Reading the interface between a minibinder and a Bro-N protein

The target is a bacterial Bro-N domain-containing protein, possibly just one domain of it, with this sequence: MSELQVFSNAEFGSVRSITVNGEPYFVGKDVAEILGYANTRDALAKHVDEEDRMDGVAIRDSIGREQTPVLINESGLYSLILSSKLPFAKRFKRWVTSEVLPAIERGN

Its binding site is largely hydrophobic, running from strand residues F7, F12 and F26 across helical I34, L35, Y78 and I81 to F88, F92 and W95.

The starting binder has 73 residues and three helices: MSKKKRRKRQELLFLLPVVFRLAKEQENPEKIDKDIIKLLDLFIELMEEGINEKKYKKFKKEFKKIIKKYKNQ

All structures and binding effects here come from a computer model's assessment of the interface, not from measurement. Each variant is built on the reference, the best design so far, and compared with it. Swaps name binder residues, and the partners they touch are the target's.

What comes of Q10A, P17T and I44R? Binder Q10 touches F7 and P24 and hydrogen-bonds to T19, P17 meets V31, L35 and I81, and I44 rests on W95.

Result: Predicted affinity is higher, and this variant becomes the reference. A10 fits against F7 and F26, T17 meets I34 and L35, and R44 keeps W95. Removing a proline may steady the first helix, though no swap is isolated.

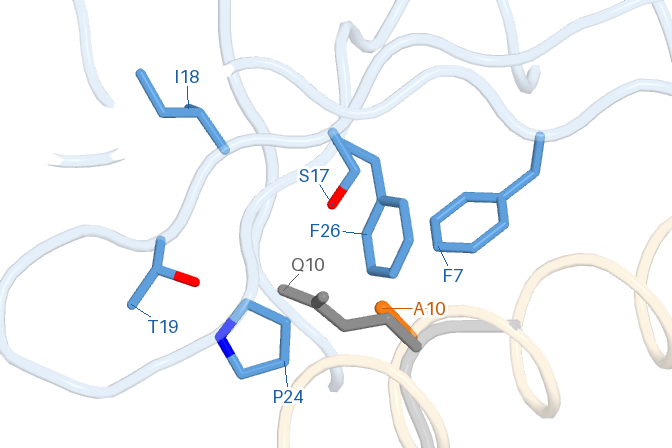
Q10A, with the old side chain gray and the new orange, near target F7, T19 and F26 in blue. The close-ups each come from a single predicted structure, whose polar contacts are dashed; a bond that most other predictions lack is treated as absent in the text.

How about R9S, E25I and R44Q, where the old residues pair with E74, touch F12 and touch W95, respectively?

Result: The variant is far inferior by the score. I25 and Q44 keep their partners, but S9 loses the salt bridge, a plausible cause.

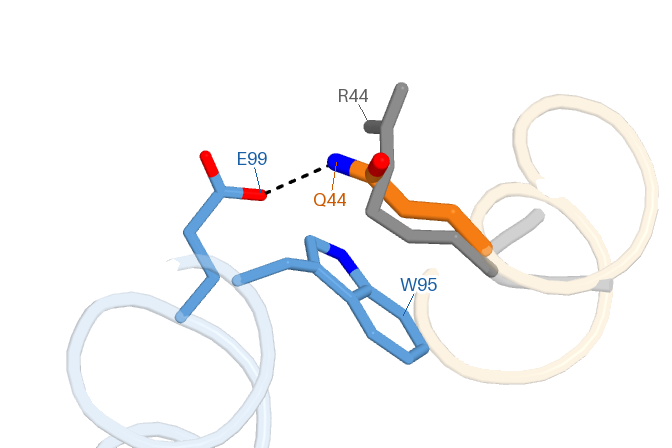
R44Q near target W95 and E99.

What if E11P, V18I and A23S change the residues facing F7, the N9 and F12 pair, and F88?

Result: Predicted affinity is much lower, and the binder has no reliable placement. Proline may disrupt the first helix.

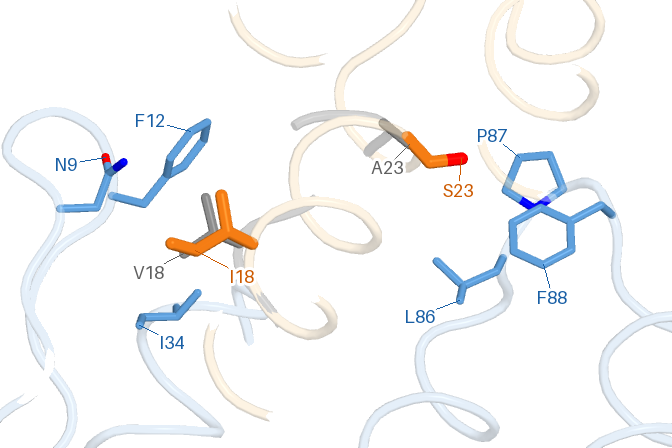
V18I and A23S near target N9, F12 and F88.

Do L13F, D33E and K71R matter? Binder L13 sits among F26, E74, L77 and Y78, D33 grazes F88, and K71 pairs with target E11.

Result: Predicted affinity is about unchanged, so the reference stays. F13 and R71 keep those partners, while binder E33 gains a salt bridge to R91, perhaps offset by packing lost elsewhere.

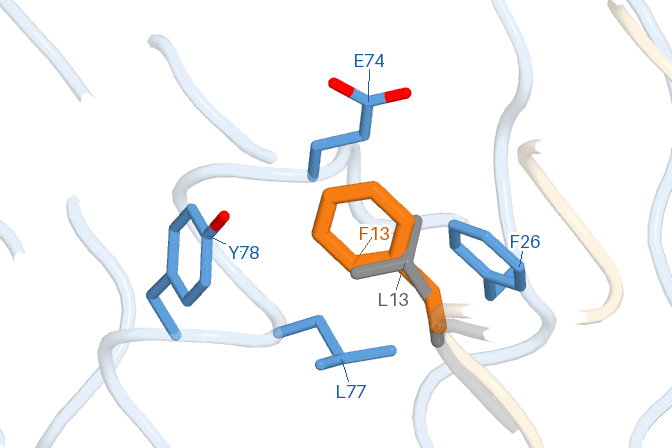
L13F among target F26, E74, L77 and Y78.

What follows from A23T, F43I and E48K? Binder A23 touches F88, F43 spans Y78, F92 and W95, and E48 hydrogen-bonds to W95.

Result: By the score, this is far inferior. T23 keeps F88, but I43 reaches only W95 and K48 has no lasting partner, probably loosening the second helix's hold.

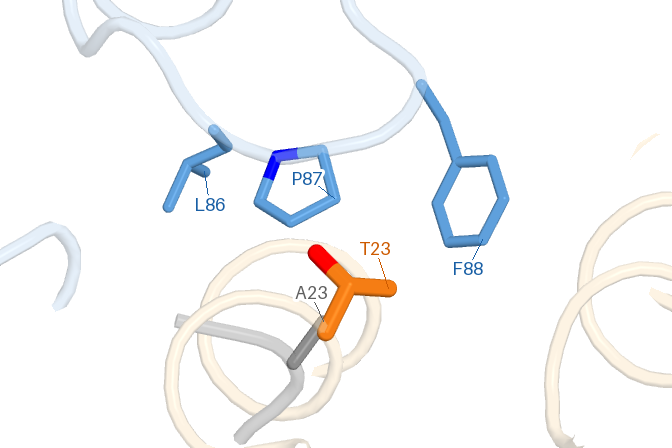
A23T near target L86, P87 and F88.

And V18Y, R21Y and F63R? Binder V18 touches N9 and F12, and F63 grazes N9. R21 lies against F12, I34 and L35, hydrogen-bonding to the target backbone at E33 and I34.

Result: Predicted affinity is far lower, with no dependable binding geometry. Tyrosine may be unable to replace arginine's backbone bonds.

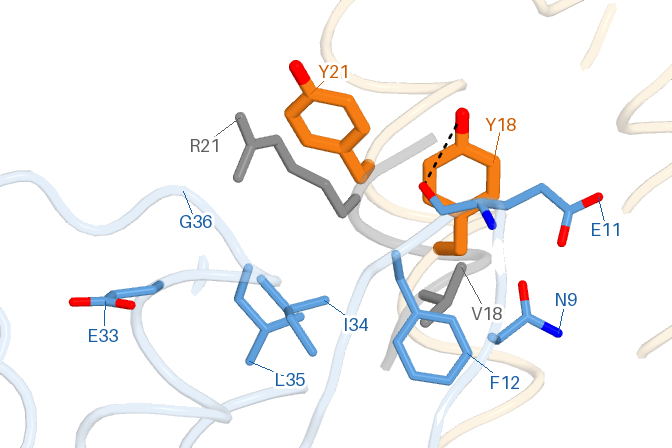
R21Y and V18Y near target F12, E33 and I34.

What happens when L13F, beside F26 and Y78, comes with R7Q and R44E, at contacts with Q5 and W95?

Result: The variant is roughly level by the score and is set aside. All three keep their partners, and E44 adds a salt bridge to R91 without evident benefit.

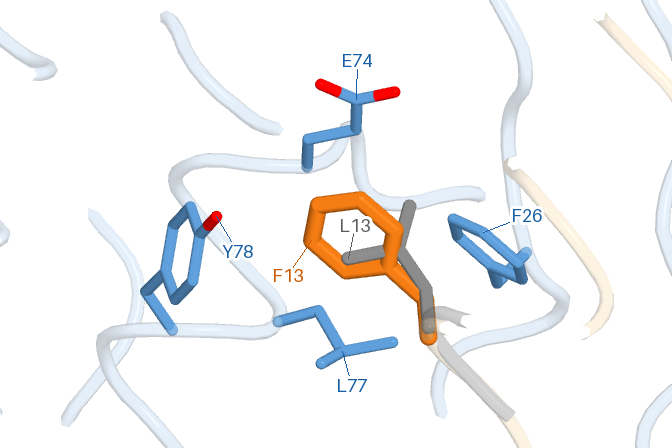
L13F beside target F26, E74, L77 and Y78.

How do R6H, A10P and R21H fare, replacing contacts with G22, with F7 and F26, and with the backbone around I34?

Result: Predicted affinity is much lower, and the complex is uncertain. A helical proline and the loss of R21 are both suspects.

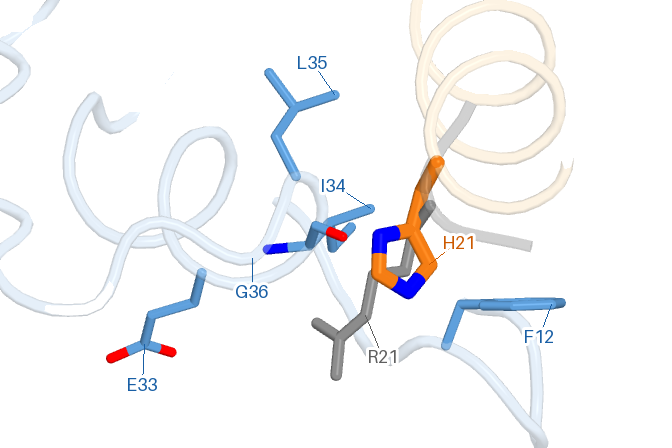
R21H near target F12, E33 and I34.

What of K3R, R9K and E48D, which alter salt bridges to E3 and E74 and a hydrogen bond to W95?

Result: Predicted affinity hardly moves, leaving the reference in place. K9 holds E74, while R3 and D48 lose their partners, suggesting those two contacts are dispensable.

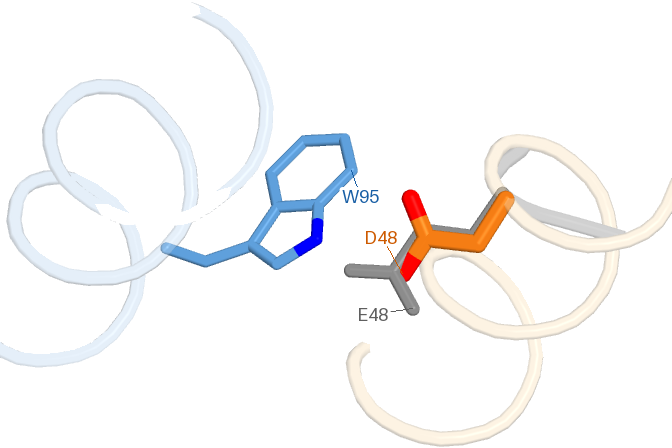
E48D beside target W95.

Where do A10E, L13M and K24H lead? Binder A10 faces F7 and F26, L13 adjoins Y78, and K24 touches L86 and bonds to L35's backbone.

Result: The variant is inferior by the score. E10 gains a hydrogen bond to S17, M13 keeps its neighbors, and H24 loses the backbone bond. Placing charge against the target's aromatic rings may be costly.

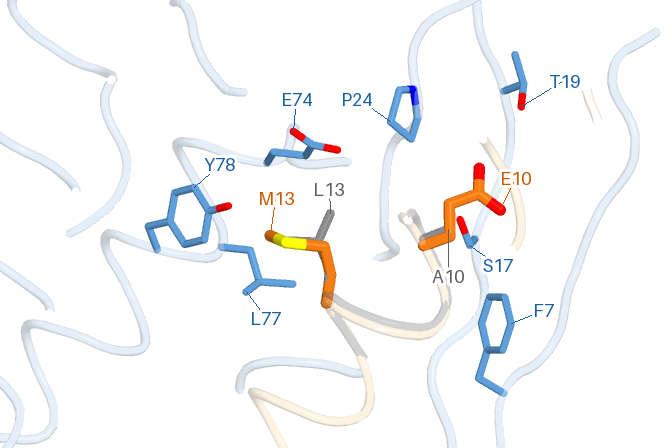
A10E and L13M near target F7, S17 and Y78.

What about F14Y, L16R and T17I? Binder F14 lies among F7, S8, N9, V15 and I34, L16 meets Y78, I81 and F92, and T17 touches I34 and L35.

Result: Predicted affinity is far lower. Y14 gains backbone hydrogen bonds but leaves I34, and I17 adds V31 and L77. R16 trades hydrophobic packing for a salt bridge to E99, probably a poor exchange.

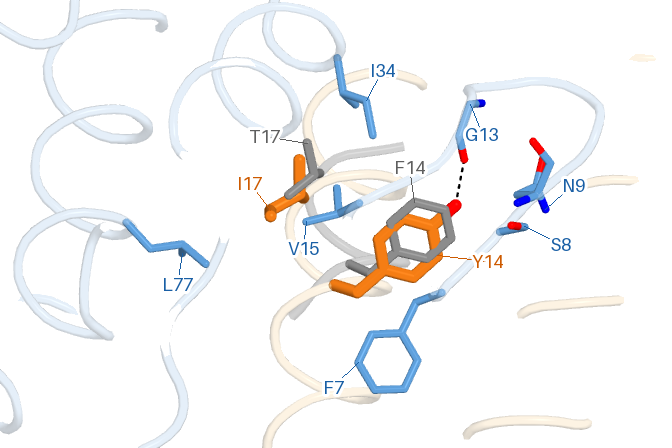
F14Y and T17I near target N9, G13, I34 and L77.

How do K3R, E11D and F20H compare? Binder K3 pairs with E3, binder E11 touches F7, and F20 sits among I81, L86, F88 and F92.

Result: By the score, the variant is inferior. R3 loses its bridge, while D11 and H20 keep their neighbors. Histidine is probably too polar for this hydrophobic patch.

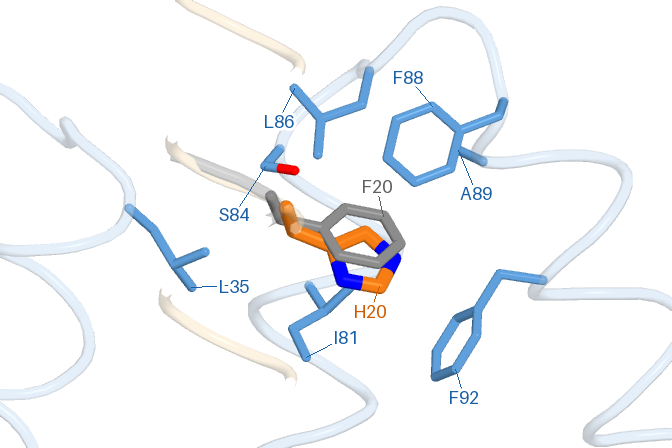
F20H among target I81, L86, F88 and F92.

What do R9K, L13Y and I36A do at the E74 salt bridge, the pocket beside Y78 and a contact with F88?

Result: Predicted affinity is higher, and all three swaps enter the reference. Each keeps its partners, and Y13 adds hydrogen bonds to E74 and Y78. Since variants with F13 or K9 were level, the hydroxyl is a plausible contributor, though A36 may also matter.

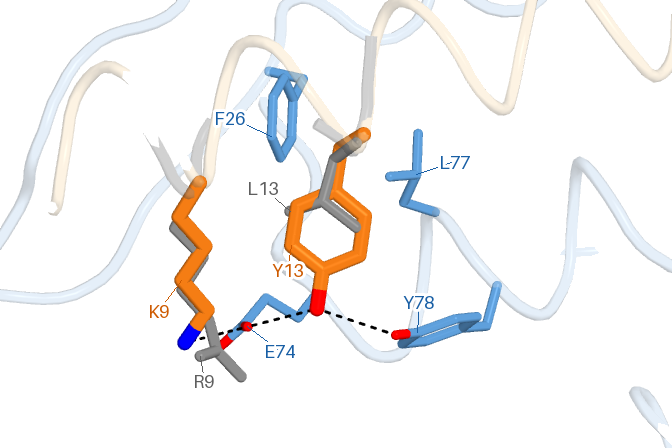
L13Y and R9K near target E74 and Y78.

What if A10H, F14W and F20R replace the residues against F26, V15 and I81, respectively?

Result: This is far inferior by the score and cannot be placed reliably. Crowding at the target's strands or charge in its hydrophobic patch could explain it.

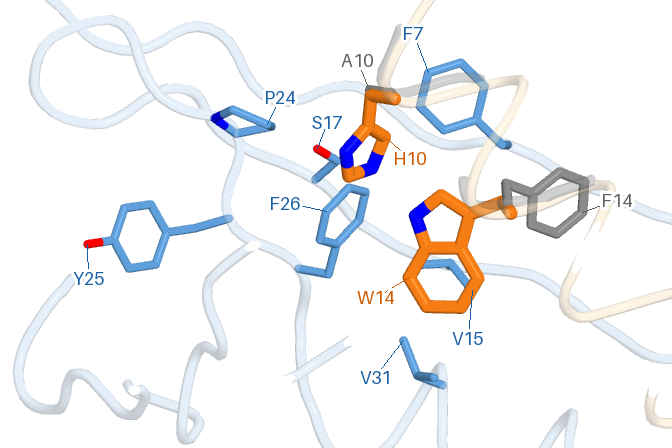
F14W and A10H overlaid on the reference pose, near target F7, V15 and F26.

And F20I, R21L and E25L, where the old residues meet I81 and L86, the backbone around I34, and F12?

Result: Predicted affinity is much lower, with no trustworthy arrangement. Losing both F20's ring and R21's hydrogen bonds probably removes important anchors.

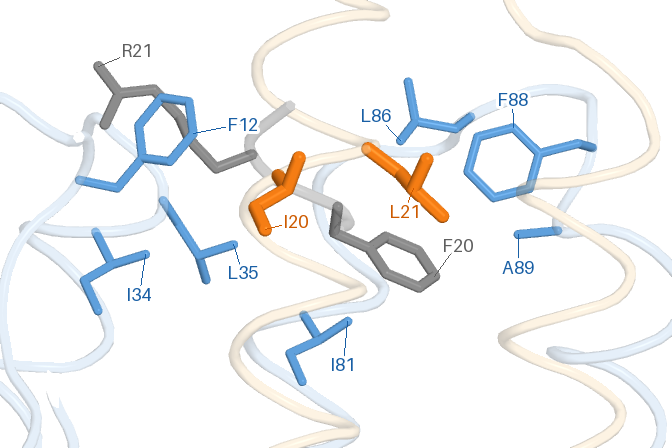
F20I and R21L overlaid on the reference pose, near target I34, I81 and L86.

How does the design respond to A10D, E11Y and A36V? The first two positions touch F7, and the third touches F88.

Result: Predicted affinity is lower, although all three keep their partners. As with glutamate, an acid at position 10 may be costly to bury.

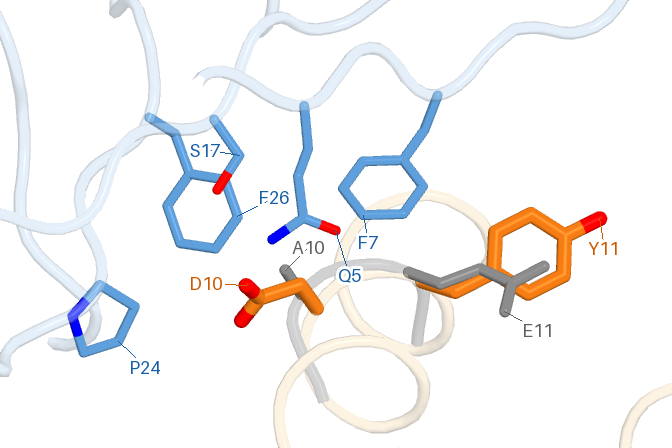
A10D and E11Y near target F7 and F26.

What comes of R7L, E11F and D33Y, at contacts with Q5 and F7, F7 alone, and F88?

Result: The variant is far inferior by the score, and its placement is unresolved. The old contacts offer no clear explanation.

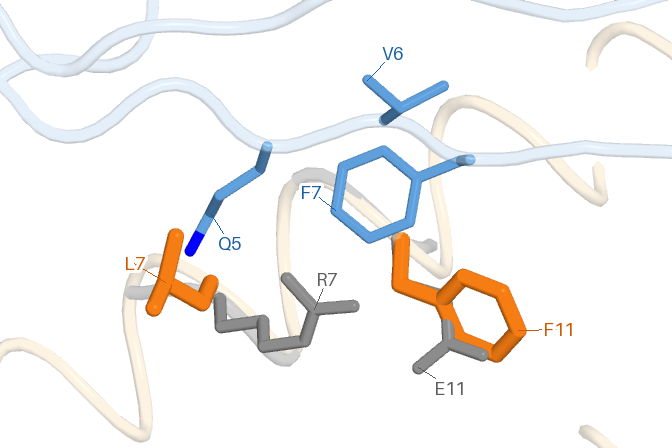
R7L and E11F overlaid on the reference pose, near target Q5 and F7.

What about A10R, F20V and L22M? Binder A10 faces F7 and F26, F20 meets I81, L82, L86 and A89, and L22 touches F12.

Result: Predicted affinity is far lower. R10 adds hydrogen bonds to S17 and T19, and M22 keeps F12. V20 gains L35 but loses L82 and A89, probably underfilling the patch.

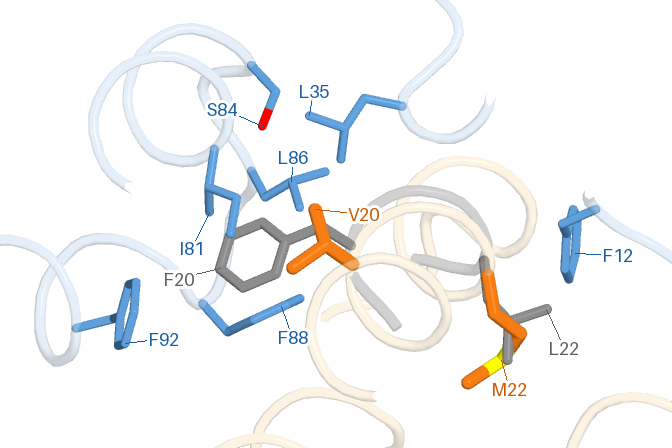
F20V and L22M near target F12, I81 and L86.

How do V18I, D33E and I37L fare, with the first position against N9 and F12 and the others against F88?

Result: The variant is superior by the score and becomes the reference. All three keep their partners, while binder F14, T17 and F20 gain S14, I81 and F92, respectively, suggesting a snugger overall fit.

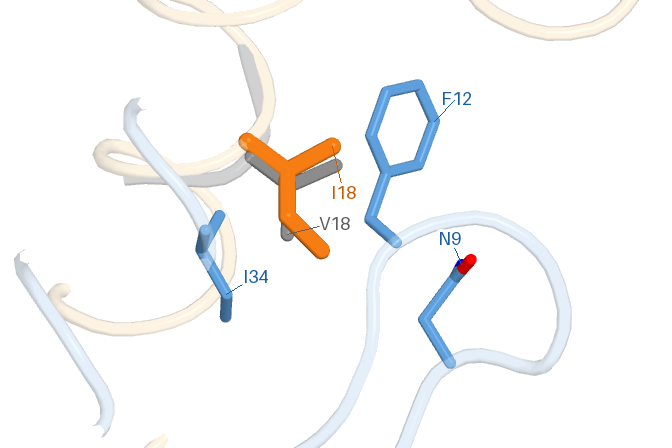
V18I near target N9, F12 and I34.

This variant is the overall best, with far higher predicted affinity than the start and a confidently modelled interface. It carries R9K, Q10A, L13Y, P17T, V18I, D33E, I36A, I37L and I44R: MSKKKRRKKAELYFLLTIVFRLAKEQENPEKIEKDALKLLDLFRELMEEGINEKKYKKFKKEFKKIIKKYKNQ

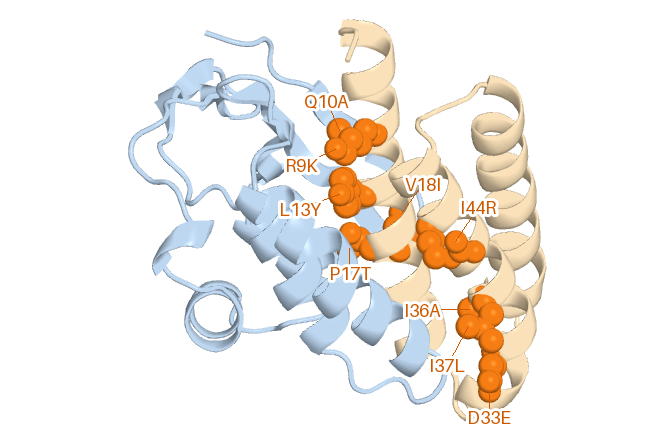
The final complex, target pale blue and binder pale orange, with side chains changed from the start as orange spheres.

Although grouped swaps leave individual roles uncertain, the predictions favor an interface carried by the binder's first helix. It wants a positive charge at 9 for target E74, a small residue at 10, a hydrogen-bonding tyrosine at 13, phenylalanines at 14 and 20, aliphatic side chains at 16 and 18, threonine at 17, and arginine at 21 to reach the target backbone. On the second helix, hydrophobic L37, L40 and F43 cover target F88, F92 and W95. The predictions disfavor prolines in the first helix, charge at 10 or 16, and smaller or more polar residues at 20, and suggest that new polar contacts seldom make up for lost hydrophobic packing.